Interviewer: What surface does the binder cover on this target, a DUF952 domain-containing protein from Vibrio?

Designer: A largely nonpolar patch formed by a helix and neighboring loops and strands. The effects on binding may be plausible, but they and the structures are computed, not measured.

Interviewer: The target sequence is: MLYHLLTKDDYRKYESTEYYKPASFKNDGFIHLAYKEQVQKILDCFFVGVNEVYLLEIDINAVAQSLKDEPPAGIVDNGVLYPHLYSPLWKQAVVKTIRLVTDSAGALKANL

The starting minibinder, our first parent sequence, is: MRRARLDTPKGRRLMRRLGFRSDAGREFFAAYFDAWLDRHGIDDPDALPDEELERLMRAALEEMRARYSQ

What does the first step, F28R/S69L, do?

Designer: It is predicted to be harmful. In binder helix 2, Phe28 rests against target Phe46 and Gly74. Arginine instead meets Cys45, Ile75 and the Val76 backbone, but lies near target Lys41, which may repel it. In the binder's tail, Leu69 gains nonpolar contacts while Gln70 loses target Pro22 and His32. Neither substitution can be blamed alone.

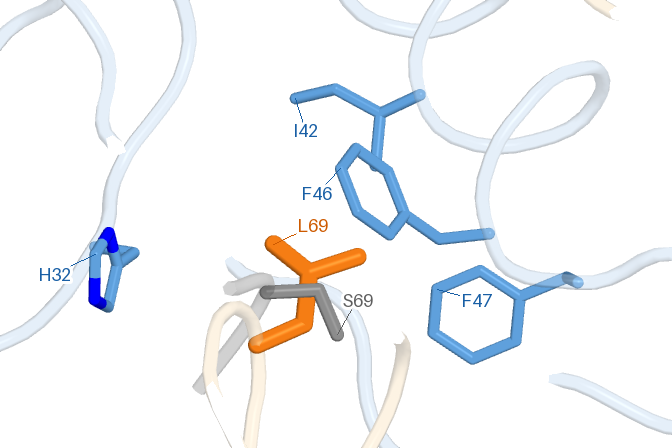
S69L is shown with target His32, Ile42, Phe46 and Phe47 in blue, the old side chain in gray and the new in orange. Dashes in these pictures mark polar contacts in a single prediction; the text goes by what most predictions agree on, which may be fewer bonds.

Interviewer: And Q70R, at the binder's tip?

Designer: That gives a poorer predicted binder. Gln70 touches target Pro22 and hydrogen-bonds to the backbones of Leu5 and His32. Arginine still bonds to His32 but shifts onto Ile42, Phe46 and Phe47, apparently a poor exchange.

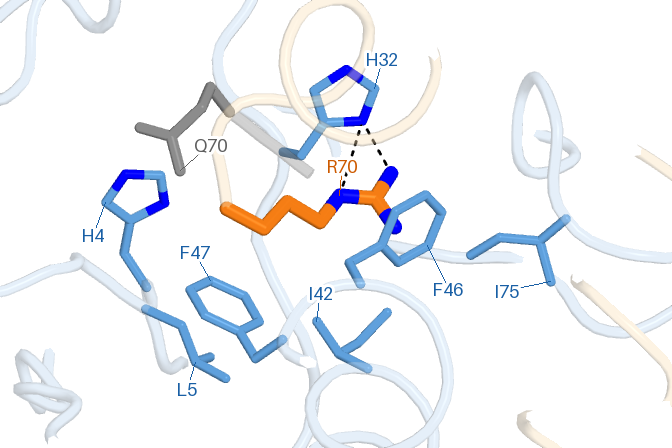
Q70R is shown with target Leu5, His32, Ile42, Phe46 and Phe47.

Interviewer: What about A59E, in helix 3?

Designer: It is predicted to be harmless, with no real gain, so the parent sequence stays. Neither alanine nor glutamate makes steady contact with the target.

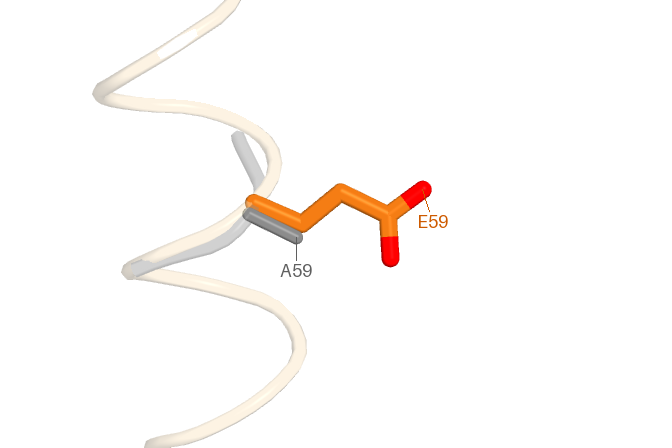
A59E is shown with no target residue nearby.

Interviewer: How does Y68S fare in that helix?

Designer: It is predicted to be very harmful. Tyr68 lies against target Phe46, Ala73 and Gly74. Serine keeps Phe46 and bonds to His32 through its own backbone, but loses the other two, suggesting that the ring bridges the target's helix and loop.

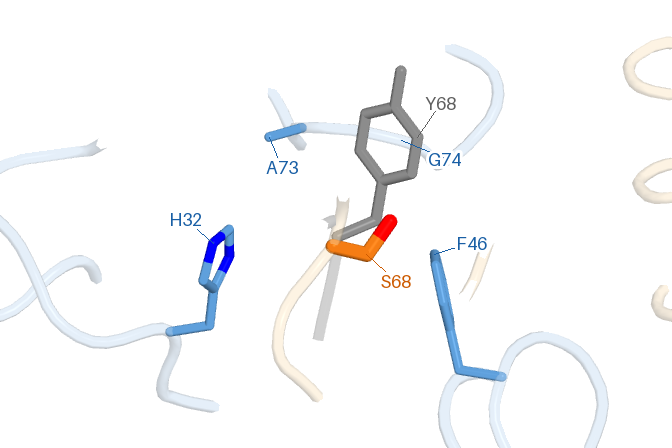
Y68S is shown with target His32, Phe46, Ala73 and Gly74.

Interviewer: And L18A, in helix 1?

Designer: This is a better predicted binder and becomes the parent sequence. Leu18 has a backbone hydrogen bond with target Gly49, whereas alanine only grazes Val48 and Gly49. The contacts do not explain the gain.

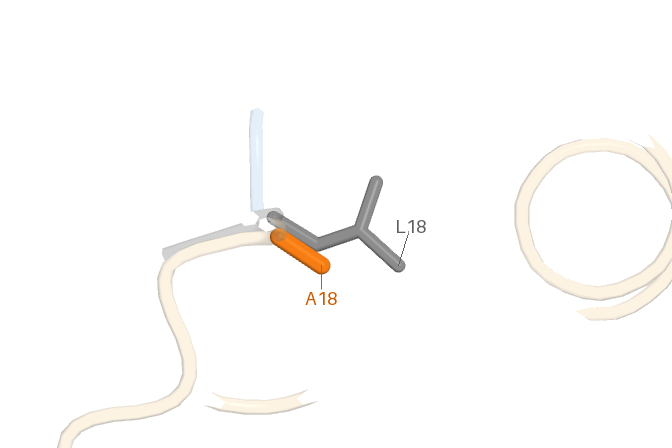
L18A is shown with no target residue close enough to draw.

Interviewer: What does G19R do in the adjoining loop?

Designer: It is predicted to be harmful. Gly19 brushes target Val48, while arginine finds no lasting partner. Binder Arg21 gains target Asp44 and Phe47 but loses its bond to Ala105. Perhaps the loop needs glycine's backbone freedom.

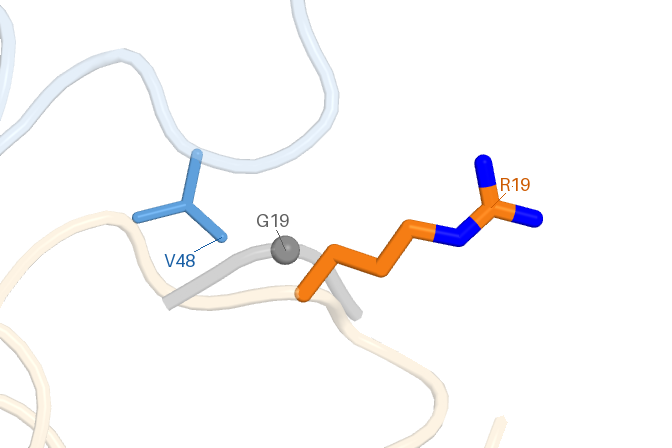
G19R is shown with target Val48.

Interviewer: And R21W/A24K together?

Designer: They make a far poorer predicted binder. The binder's loop residue Arg21 bonds to the backbones of target Ala105 and Gly106 and touches Ala107, while Ala24, in helix 2, skims target Cys45. Neither replacement can be placed reliably, so lost bonds and crowding are only possibilities.

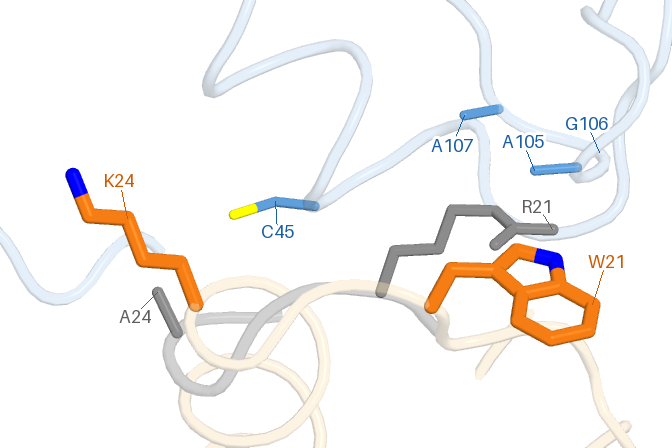
R21W/A24K is shown with target Cys45, Ala105, Gly106 and Ala107.

Interviewer: What happens with F28I?

Designer: The substitution is predicted to be helpful and is carried forward. In the current parent sequence, Phe28 contacts target Phe46 and Ile75; isoleucine contacts Cys45 and Ile75. A smaller, branched hydrophobic side chain may fit better between the target's helix and loop.

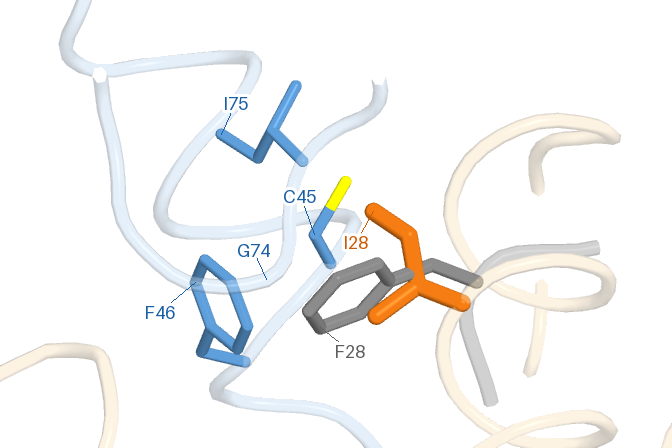
F28I is shown with target Cys45, Phe46, Gly74 and Ile75.

Interviewer: How about W36Y/A59E?

Designer: The pair yields a better predicted binder, and both join the parent sequence. These positions, in helices 2 and 3, have no steady target contact before or after, so the interface offers no explanation. A59E alone makes little difference earlier, which hints at W36Y, though that substitution is never seen alone.

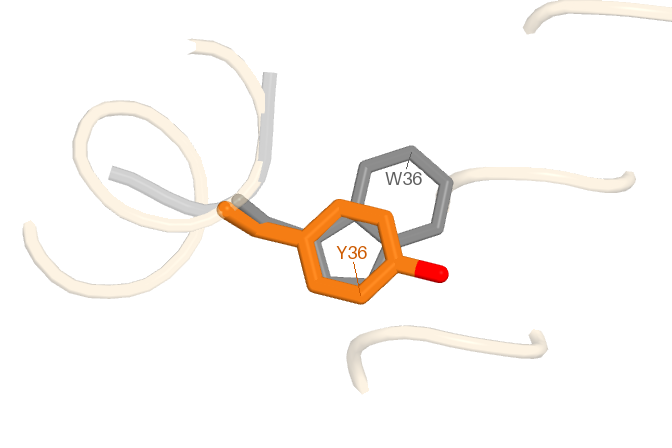
W36Y is shown with no target residue nearby.

Interviewer: What comes of Q70N?

Designer: It is predicted to be harmful. Asparagine retains target Pro22 and the backbone pairing with His32, but loses the hydrogen bond to Leu5. Being one carbon shorter, it probably cannot place its amide within reach.

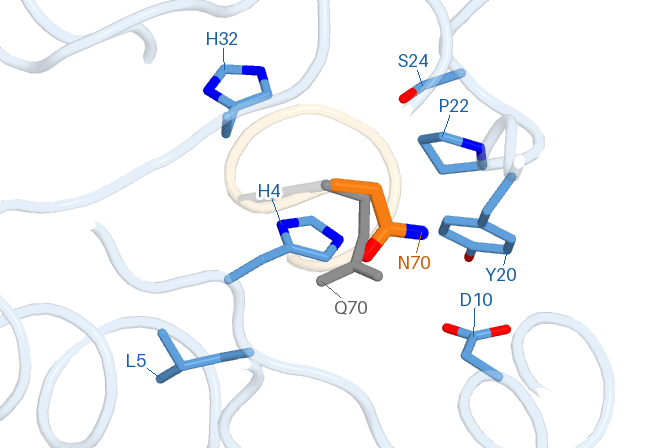
Q70N is shown with target Leu5, Pro22 and His32.

Interviewer: And G25E, in helix 2?

Designer: The result is a much poorer predicted binder. Gly25 lightly touches target Asp44 and Cys45. Glutamate's position is uncertain, but it plausibly brings bulk into a tight space and negative charge near Asp44.

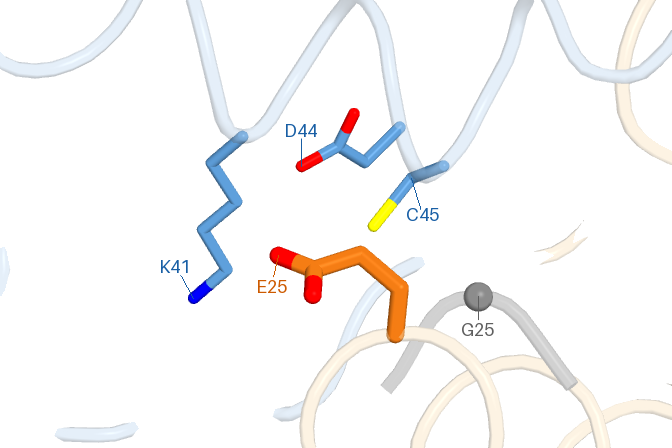
G25E is shown with target Lys41, Asp44 and Cys45.

Interviewer: What does I28Y do?

Designer: This step is predicted to be very harmful. Ile28 now sits against target Cys45, Gly74 and Ile75. Tyrosine gives up Cys45, adds Phe46 and Val76, and bonds to the Ala73 backbone. Extra contacts need not mean a better fit: as with phenylalanine, the ring may be too bulky here.

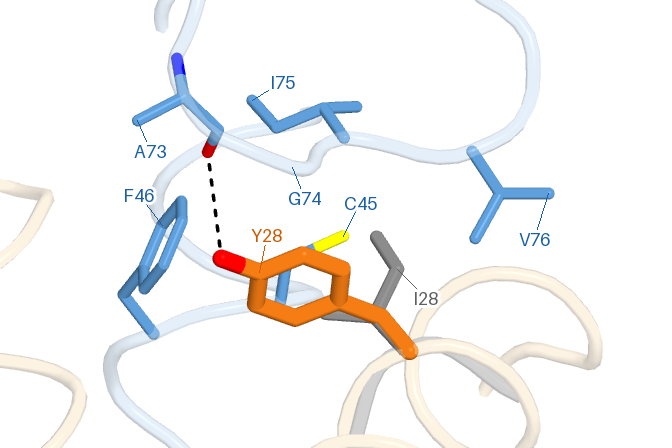
I28Y is shown with target Cys45, Phe46, Ala73, Gly74, Ile75 and Val76.

Interviewer: How does A18D compare?

Designer: It is a far poorer predicted binder. Like alanine, aspartate only grazes target Val48 and Gly49, so the contacts reveal no cause. A carboxylate beside that nonpolar loop might lose water without gaining a partner.

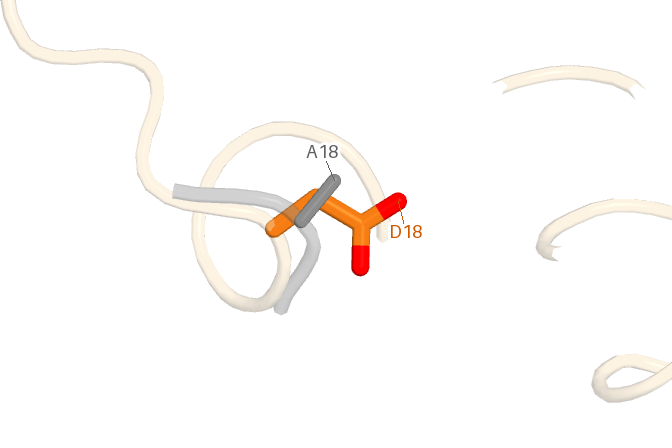
A18D is shown with no target residue close enough to draw.

Interviewer: And A18E/Q70M?

Designer: Together they are predicted to be very harmful. Glu18 keeps the same faint contacts while adding charge. Met70 bonds through its backbone to target His4 and Leu5 and leans on His32, Ile42, Phe46 and Phe47, but loses Pro22 and the His32 backbone pairing. Either substitution, or both, could be responsible.

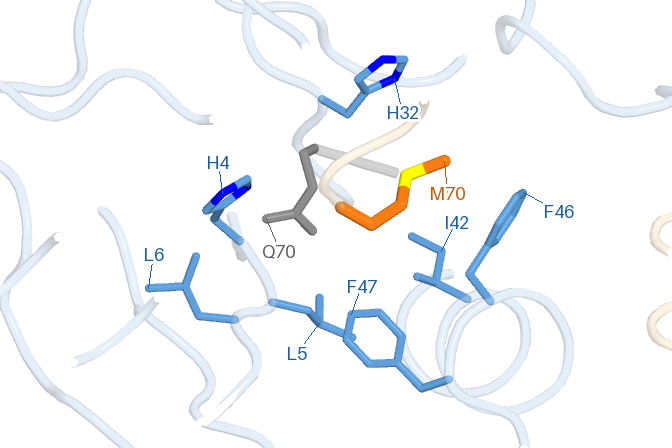
Q70M is shown with target His4, Leu5, His32, Ile42, Phe46 and Phe47.

Interviewer: What about A24N?

Designer: That makes a poorer predicted binder. Alanine scarcely reaches target Cys45, whereas asparagine presses against it. A larger, polar group may be awkward where the two helices approach each other.

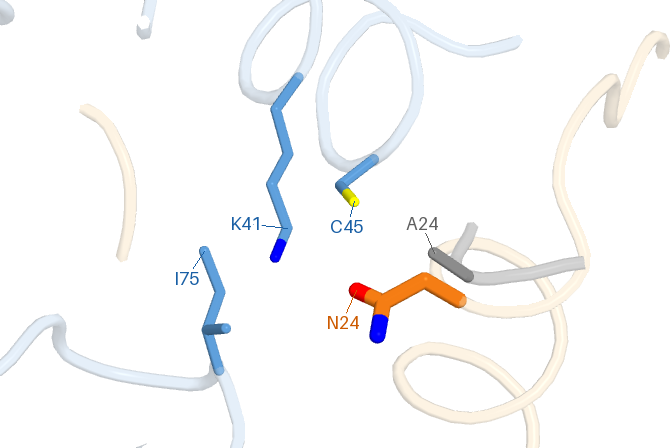
A24N is shown with target Lys41, Cys45 and Ile75.

Interviewer: How does R65K/Y68M fare, in helix 3?

Designer: It is predicted to be highly harmful. Arg65 lies along target Thr7, Phe46 and Phe47 and bonds to the Phe46 backbone, while Tyr68 spans target Phe46, Ala73 and Gly74. The replacements have no dependable placement. Losing the guanidinium group, the aromatic ring or both may unsettle the interface.

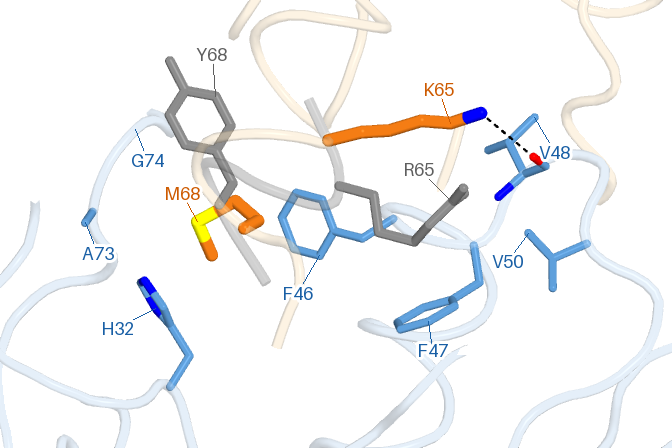
R65K/Y68M is shown with target His32, Phe46, Phe47, Ala73 and Gly74.

Interviewer: And G19Y?

Designer: It produces a much poorer predicted binder. Glycine sits at the edge of target Val48, and where tyrosine would lie is unclear. Together with G19R, this suggests that the binder loop accommodates large side chains badly.

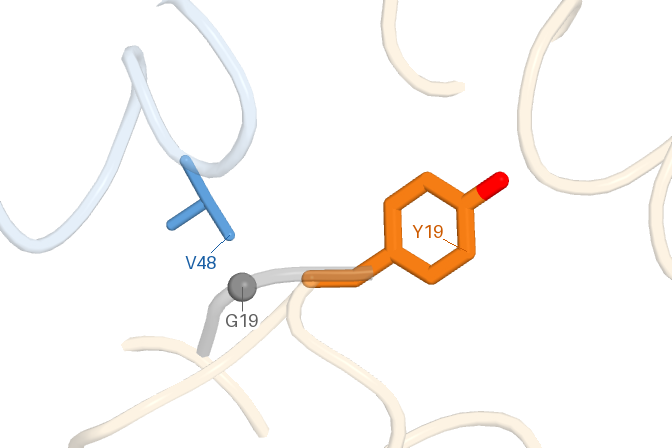
G19Y is shown with target Val48.

Interviewer: What does Q70P do?

Designer: Proline is predicted to be very harmful. It touches target Ile42 and Phe46 but loses glutamine's links to Leu5, Pro22 and His32, and binder Ser69 leaves target Phe46. Proline has neither a backbone NH nor a side-chain amide, which probably explains the missing hydrogen bonds.

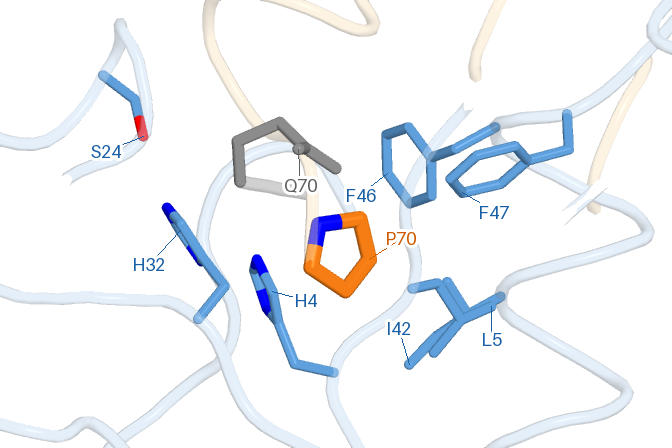
Q70P is shown with target Leu5, His32, Ile42 and Phe46.

Interviewer: Which design is best overall?

Designer: The one carrying L18A/F28I/W36Y/A59E, a far better predicted binder than the start, with a confidently modelled interface. Its sequence is: MRRARLDTPKGRRLMRRAGFRSDAGREIFAAYFDAYLDRHGIDDPDALPDEELERLMREALEEMRARYSQ

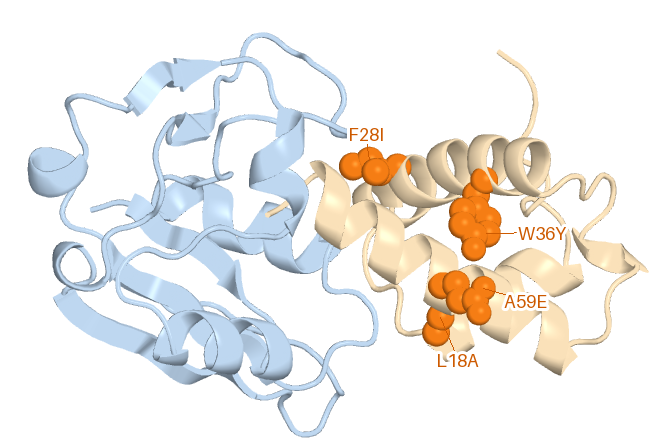
The final complex shows the target in pale blue, the binder in pale orange and the substituted side chains as orange spheres.

Interviewer: So what does this target want from a binder?

Designer: The predictions favor surrounding target Phe46 with binder Met64, Arg65, Tyr68 and Ser69, with the tyrosine ring also reaching target Ala73 and Gly74. They favor a branched hydrophobic residue at binder position 28, against target Cys45, Gly74 and Ile75, and glutamine at 70, bonding to the backbones of target Leu5 and His32. In the binder loop, Phe20 covers target Val48 and Arg21 bonds to target Ala105, though neither is varied alone.

Around these contacts they prefer small binder residues: alanine at 18 and 24, glycine at 19 and 25. Away from the interface, they favor Tyr36 and Glu59 as a pair. They disfavor acidic residues at 18 or 25, bulk at 19, aromatic rings at 28, trimming Tyr68 to serine, and every replacement tried for Gln70.